# Helix substitutions in a minibinder against a bacterial tRNA-specific adenosine deaminase

The target was a bacterial tRNA-specific adenosine deaminase, an enzyme that converts adenosine to inosine in the tRNA anticodon. The site spanned helices and neighbouring strands, offering arginines and glutamines alongside hydrophobic side chains. The binder was a 63-residue miniprotein that met this surface with two helices.

Target sequence: MFPGASSTKSRGSPGLPTIFRGNRRRPSSGNRRNNRALKPGISSLSSDEHWMHAALRQAQQAEAGQEVPVGAVVVYQGQLVGQGCNRSITDIDPSAHAEVVAMRAAARFLNNYRLLDATLFVTLEPCVMCVGAMLHARIKRLVFGAYDPKTGAAGSMFDLITDSRHNHAVEVTGGVLEQECSHLLKDFFQERR

Starting binder: MTPSQRFFQVIEELWAEYERMVDSGEASREDLIAMIRRINEMEEILGELEAIEAEERRRREGQ

Structure prediction before any mutation:
């Protein structure tokens, strides 16, 4: 088990390669969105923030069901094709994390266990299990909200998902709606102690 | 409940119906695609409602 305070992750996340100016303006290097493109008169939410709000609604559903409040959605060709929230207690299934639930739903809709060109949005940095599932599913991009210093495998405890030794590369963006995602988790654990 | 929370409940009912359609195995592919399209149209509207409500909440919290 690693001692605490793991990596500082500003290692130029290779999963943040986009040419799109409207991607987030807060790159790890100071402001991921150096070329920030807030458009006057148009919603201040990027498409990443829009979909992270959808994931947050799923997290709130998990909270209402007395589950750890993590939510996820899968987007393919601009459409929401799968969603899920943490259901480990409800389903009596240790693998029923939000990411896995959402990817299963997307696979059923796409009729394919490979989720090529899909983006997964999740409110909490995924653990090792979920990163493995994402790699197996061949997702194109992972977007997450809050960092998880204890079990996160996309830059915190480990940087497993961007390891170049995998036979598939996943673009990674973290910190989207980070405060909102983290606040929900903190409130949940405080109220239950 | 806020207006967005009420609208979200309708969307969740559509997801539940979609899941029943998938589980039955009897719905056509076209029906499943149409349901996902309908859900996505409503998701766009919900996103706008939530943005409005979040801004209103920030103003109240700034008081």
């Amino acid at each position: 088990m690693f001692p605490g305070a793991s990596s500082t992750k500003s290692r130029g996340s290779p999963g943040l390669p986009t040419i799109f100016r409207g991607n987030r303006r807060r790159p790890s290097s100071g402001n991921r969105r150096n070329n920030r493109a807030l458009k006057p008169g148009i919603s201040s939410l990027s498409s990443d923030e829009h979909w992270m709000h959808a994931a947050l609604r799923q997290a709130q559903q998990a909270e209402a069901g007395q589950e750890v409040p993590v939510g996820a959605v899968v987007v393919y060709q601009g459409q929401l094709v799968g969603q899920g929230c943490n259901r480990s207690i409800t389903d009596i299934d240790p693998s029923a994390h939000a990411e896995v639930v959402a990817m299963r739903a997307a696979a059923r809709f796409l009729n394919n266990y490979r989720l090529l060109d899909a983006t997964l949005f999740v409110t909490l940095e995924p653990c090792v299990m979920c990163v493995g599932a994402m790699l197996h599913a061949r997702i194109k991009r992972l977007v997450f909200g809050a960092y998880d210093p204890k079990t996160g495998a996309a830059g915190s405890m480990f940087d497993l998902i961007t390891d170049s030794r995998h036979n598939h590369a996943v673009e990674v963006t973290g910190g989207v709606l980070e405060q909102e995602c983290s606040h929900l988790l903190k409130d949940f654990f405080q109220e239950r102690r | 409940m806020t207006p967005s929370q009420r609208f979200f409940q309708v969307i969740e009912e559509l997801w539940a119906e979609y899941e029943r359609m998938v589980d039955s195995g009897e719905a056509s592919r076209e029906d499943l695609i149409a349901m996902i399209r309908r859900i996505n149209e409503m998701e766009e509207i919900l996103g706008e409602l939530e943005a409005i409500e979040a801004e209103e909440r920030r103003r109240r919290e700034g008081q």

All structures and binding effects here were computed, and none was measured in an experiment. Each variant was built on, and compared with, the best design so far, called the baseline. Residues belong to the binder unless identified as the target's.

## Phe8→Met and Tyr18→Asp

With Phe8→Met and Tyr18→Asp together, predicted binding was much weaker. Both rings had projected from the first helix, Phe8 resting against target Arg57 and Gln61, and Tyr18 against target Phe109. The variant could not be placed reliably on the target. Losing flat packing surface, or putting a carboxylate beside a hydrophobic ring, could each have been responsible.

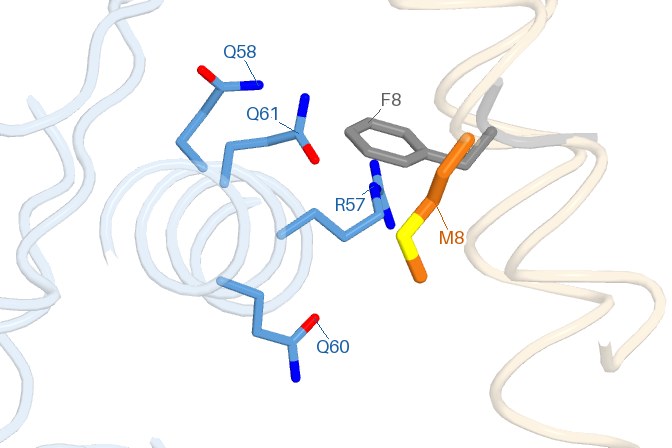
Phe8→Met overlaid on the earlier pose near target Arg57, Gln58 and Gln61, with the old side chain gray, the new one orange and target residues blue. In every panel, a dashed line is a polar contact in that particular model; the text counts only contacts that most of the models share.

## Leu46→Arg

The calculation strongly disfavored Leu46→Arg. Leu46, on the second helix, had lain against target Arg57, whose hydrocarbon stem can make a good partner for leucine. No dependable pose emerged for the variant, but the likely problem was replacing that contact with neighbouring positive charges.

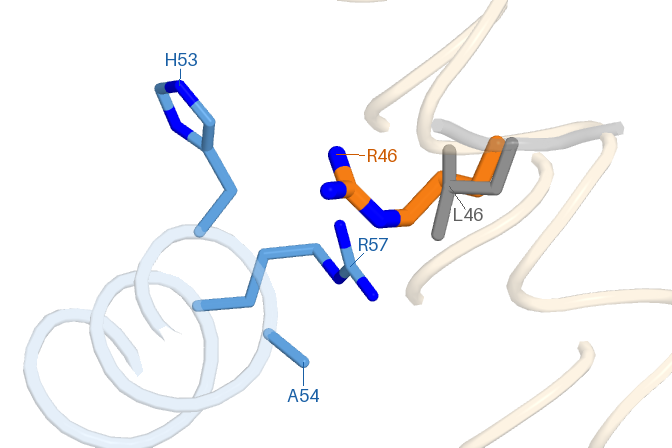
Leu46→Arg overlaid on the earlier pose, with target His53, Ala54 and Arg57.

## Glu43→Lys

Glu43→Lys lowered predicted affinity sharply. One helical turn before Leu46, Glu43 had formed a salt bridge with target Arg57 and touched target Leu80. The variant's binding mode was uncertain. Reversing the charge probably turned attraction into repulsion, which is a harsher change than simply removing a salt bridge.

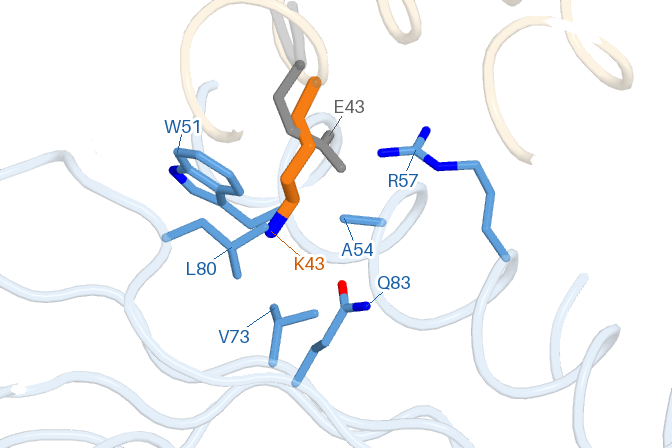
Glu43→Lys overlaid on the earlier pose, with target residues including Arg57, Leu80 and Gln83.

## Glu12→Phe and Arg29→His

Predicted binding was weaker for the combination of Glu12→Phe and Arg29→His. Glu12, on the first helix, had hydrogen-bonded to target Gln58 and Gln83, while Arg29, on the second, had reached the backbone of target Phe109. Phenylalanine has no polar group to offer the glutamines, and histidine lacks arginine's reach. Either might explain the result, though there was no trustworthy pose to check.

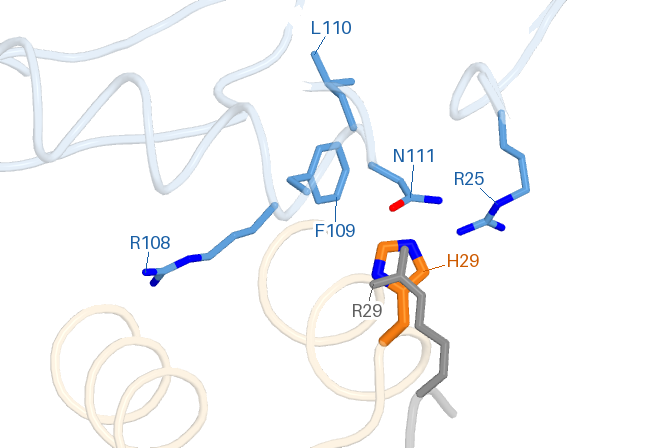
Arg29→His, with target residues including Arg108, Phe109 and Asn111.

## Phe8→Leu and Asn40→Ile

Pairing Phe8→Leu with Asn40→Ile gave a far lower predicted affinity. Asn40, on the second helix, had sat against target Gln79 and Leu80 and hydrogen-bonded to the latter's backbone. An isoleucine side chain cannot make that bond, and leucine removed the ring beside target Arg57 and Gln61. The complex was not modelled with confidence, and the two effects could not be separated.

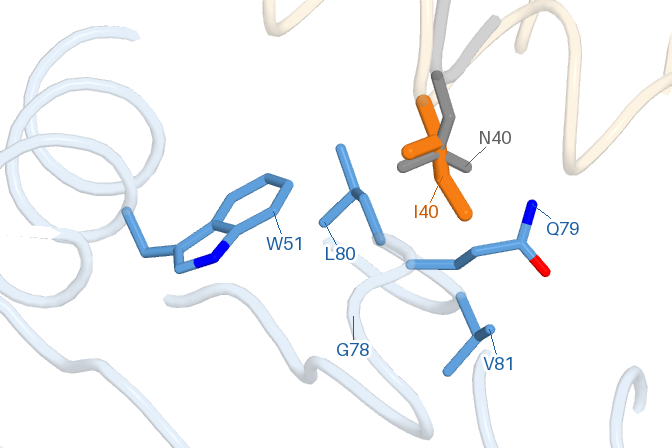
Asn40→Ile overlaid on the earlier pose, with target residues including Gln79, Leu80 and Val81.

## Asn40→Ser

On its own, Asn40→Ser was heavily disfavored by the calculation and left the pose unresolved. Serine can hydrogen-bond, but it is shorter than asparagine and may have failed to reach the backbone of target Leu80 or cover target Gln79. Together with the isoleucine variant, this suggested that the strand needed both a polar group and the right length.

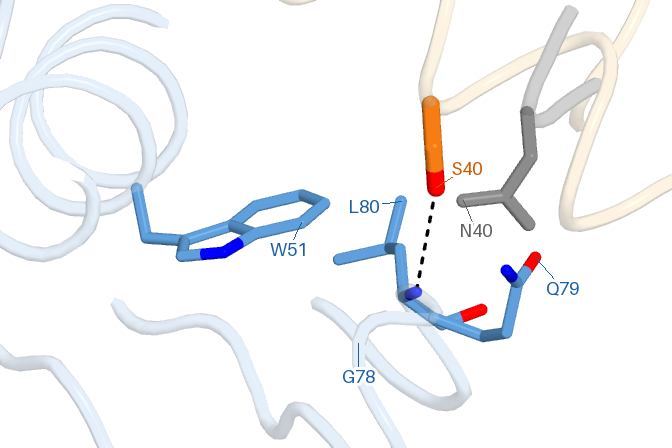
Asn40→Ser, with target Trp51, Gly78, Gln79 and Leu80.

## Ile36→Met

Ile36→Met made predicted binding much stronger. From the second helix, isoleucine had contacted target Phe109, and methionine kept that contact while also reaching target Val81. Its long, unbranched side chain apparently bridged these hydrophobic residues, and methionine also tends to suit helices better than isoleucine does. Trp15 lost its contact with target Leu80, but the variant became the baseline.

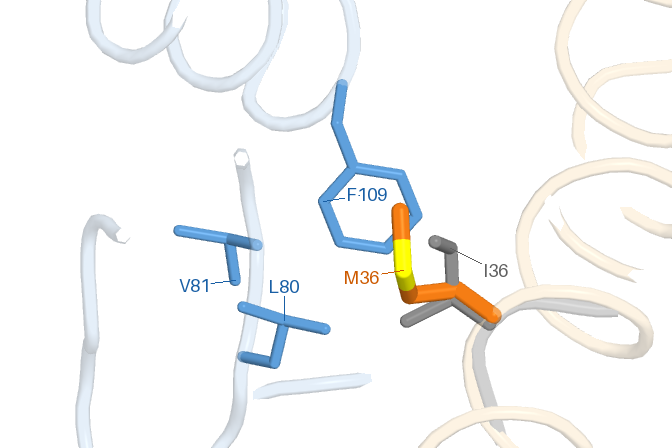
Ile36→Met, with the old binder overlaid on the new pose beside target Leu80, Val81 and Phe109.

## Glu44→Arg

Predicted affinity was essentially unchanged by Glu44→Arg. Neither side chain made a lasting target contact from this position on the second helix. That probably explained why a charge reversal was tolerated here but not next door at position 43. The baseline kept Glu44.

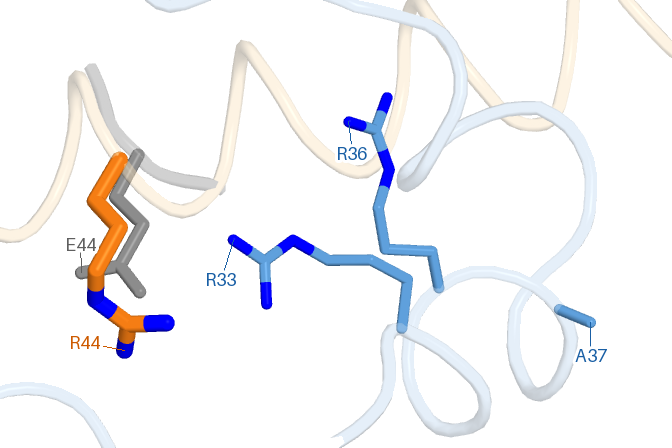
Glu44→Arg, with target Arg33, Arg36 and Ala37.

## Glu12→His and Gly47→Ala

The calculation favored Glu12→His combined with Gly47→Ala. Histidine gave up glutamate's hydrogen bonds to target Gln58 and Gln83, instead leaning on target Gln61 and hydrogen-bonding to it. Position 47 only grazed target His50 before and after, although alanine could have steadied the second helix, as it often does when replacing glycine. Neither substitution could be credited alone, and both were carried forward.

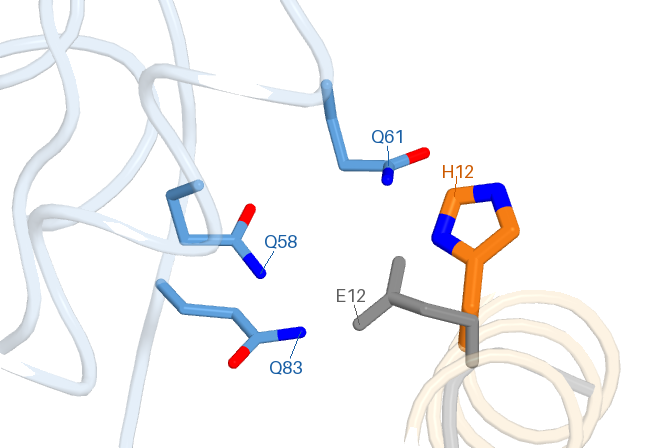
Glu12→His, with target Gln58, Gln61 and Gln83.

## Glu44→Arg on the His12/Ala47 baseline

In this background, Glu44→Arg left predicted binding about where it was. Glutamate had brushed target Lys39, whereas arginine brushed target Gln79 in a shifted pose. Such marginal contacts seemed to count for little, and the substitution was not kept.

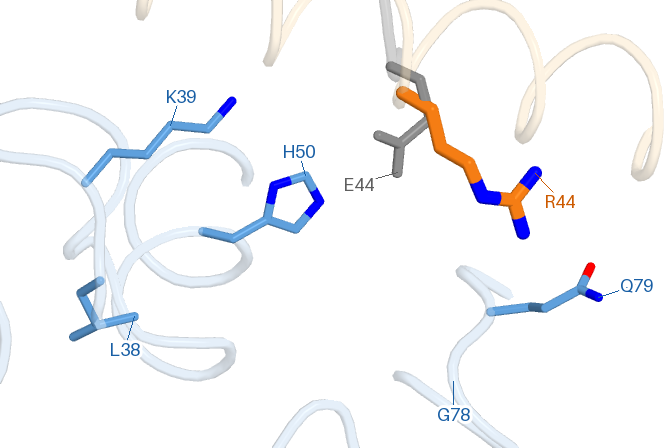
Glu44→Arg, with target residues including Lys39, His50 and Gln79.

## Phe8→Arg

Much weaker predicted binding followed Phe8→Arg. The new arginine still lay against target Arg57, but brought a like charge close to it and lost the contact with target Gln61. The pose shifted: Trp15 and Glu43 picked up target Leu80, while Trp15 also hydrogen-bonded to target Gln83 and left target Ala105. These new contacts did not compensate. Repulsion probably contributed, but the earlier methionine and leucine variants were also consistent with a need for the ring itself.

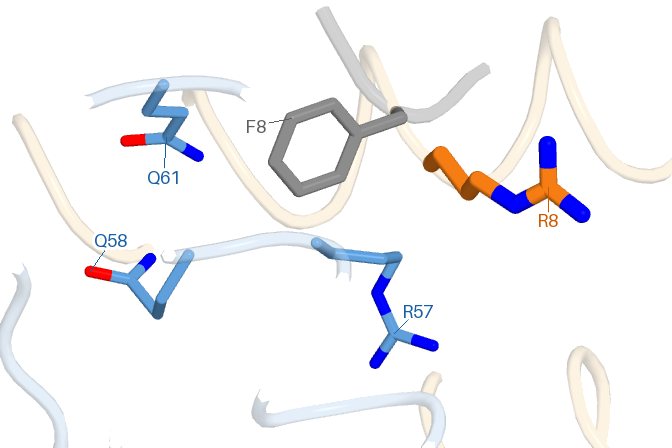
Phe8→Arg, with target Arg57, Gln58 and Gln61.

## Tyr18→Phe and Ile39→Leu

Tyr18→Phe with Ile39→Leu lowered predicted affinity. Phe18 still met target Phe109, while position 39, on the second helix, lost its faint contact with target Leu80. As the binder shifted, Trp15 traded target Gly82 and Ala105 for target Leu80, Val22 met target Phe109, and Asn40 hydrogen-bonded to target Gln79. These mixed gains and losses did not clearly explain the outcome or single out either substitution.

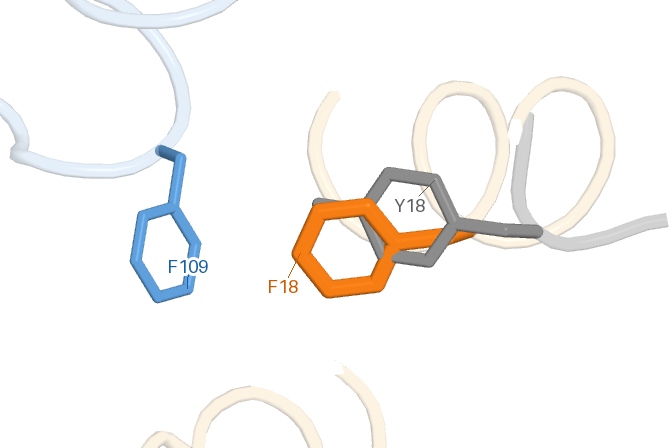
Tyr18→Phe, with target Phe109.

## Phe8→Gln and Met36→Trp

The variant carrying Phe8→Gln and Met36→Trp was strongly disfavored by the calculation, with no convincing placement on the target. Glutamine removed the aromatic face beside target Arg57 and Gln61. Tryptophan may have been too bulky and rigid for the space methionine occupied against target Val81 and Phe109. Its own effect remained unknown, since every other variant lacking Phe8 had also fared badly.

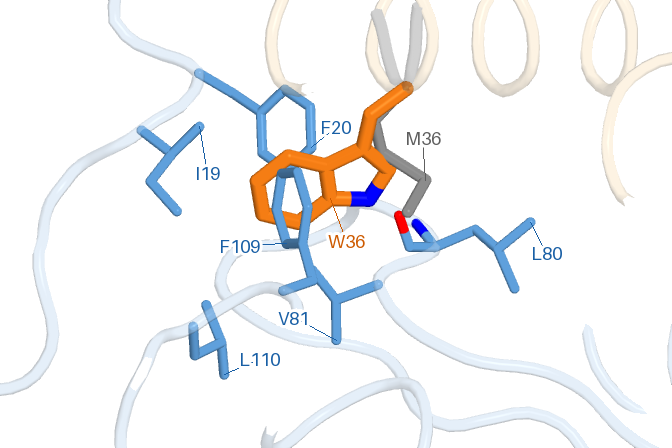
Met36→Trp overlaid on the earlier pose, with target residues including Leu80, Val81 and Phe109.

## Ser4→Ala and Met36→Leu

Predicted affinity fell steeply with Ser4→Ala and Met36→Leu, and the pose became uncertain. Ser4, near the start of the first helix, had made no consistent target contact. Leucine was therefore the likelier cause: branched and shorter, like the original isoleucine, it may not have spanned target Val81 and Phe109. An indirect effect of Ala4 could not be excluded.

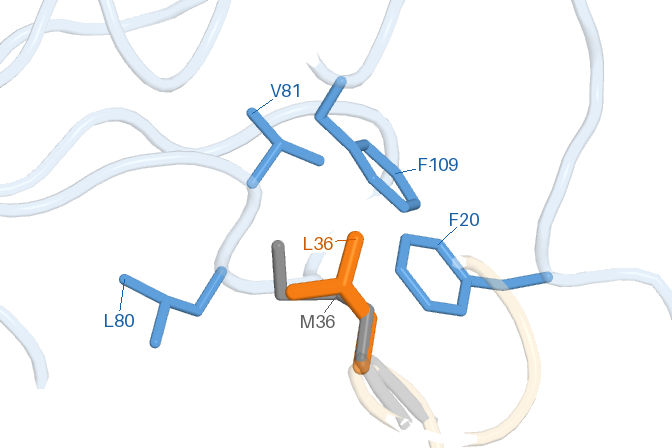
Met36→Leu overlaid on the earlier pose, with target Phe20, Leu80, Val81 and Phe109.

## His12→Gln and Glu43→Asn

His12→Gln together with Glu43→Asn strengthened predicted binding. Glutamine, whose amide both donates and accepts hydrogen bonds, restored the bonds to target Gln58 and Gln83. It kept histidine's packing against target Gln61, though not that hydrogen bond. Asn43 gave up the salt bridge and only skimmed target Arg57 and Leu80, suggesting that lysine's earlier penalty owed more to its positive charge than to the missing bridge. The pair entered the baseline, with their separate contributions unknown.

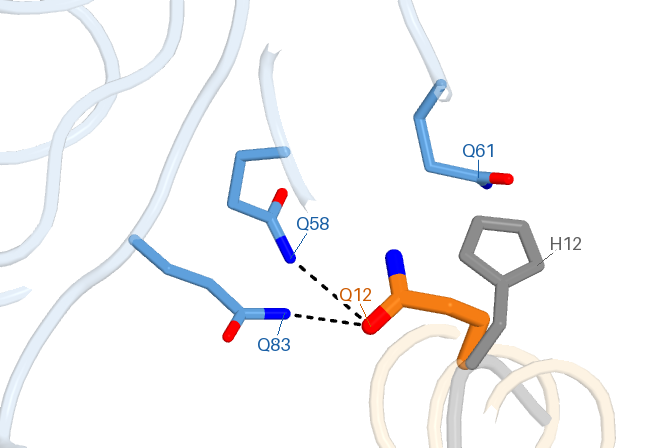
His12→Gln, with target Gln58, Gln61 and Gln83.

## The resulting design

That variant was the best overall, with a confidently modelled interface and much stronger predicted binding than the start. Its net substitutions were Glu12→Gln, Ile36→Met, Glu43→Asn and Gly47→Ala.

Final binder: MTPSQRFFQVIQELWAEYERMVDSGEASREDLIAMMRRINEMNEILAELEAIEAEERRRREGQ

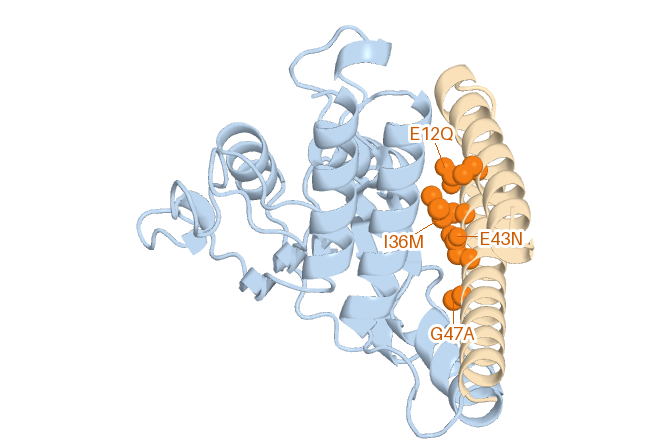
The whole final complex, with the target pale blue, the binder pale orange and side chains that differ from the start shown as orange spheres.

## What this target wants from a binder

Around target Phe109, the predictions favored a hydrophobic cluster of Tyr18, Ile33 and Met36. The clearest single gain came from methionine's flexible reach to target Val81. Arg29 hydrogen-bonded to the target backbone there, Val22 and Asp23 engaged target Arg108, and Trp15 covered target Gly82, Gln83 and Ala105, though none of these was tested alone.

Around target Arg57, the favored arrangement was aromatic Phe8, nonpolar Leu46 and a salt bridge from Glu50, while position 43 could be acidic or neutral. The polar surfaces were best served by amides: Asn40 against the backbone of target Leu80, and Gln12 among target Gln58, Gln61 and Gln83.

The predictions argued against positive charge at positions 8, 43 and 46, against shortening Asn40 and, less directly, against branched or bulky replacements for Met36. Swapping the charge at peripheral position 44 made little computed difference.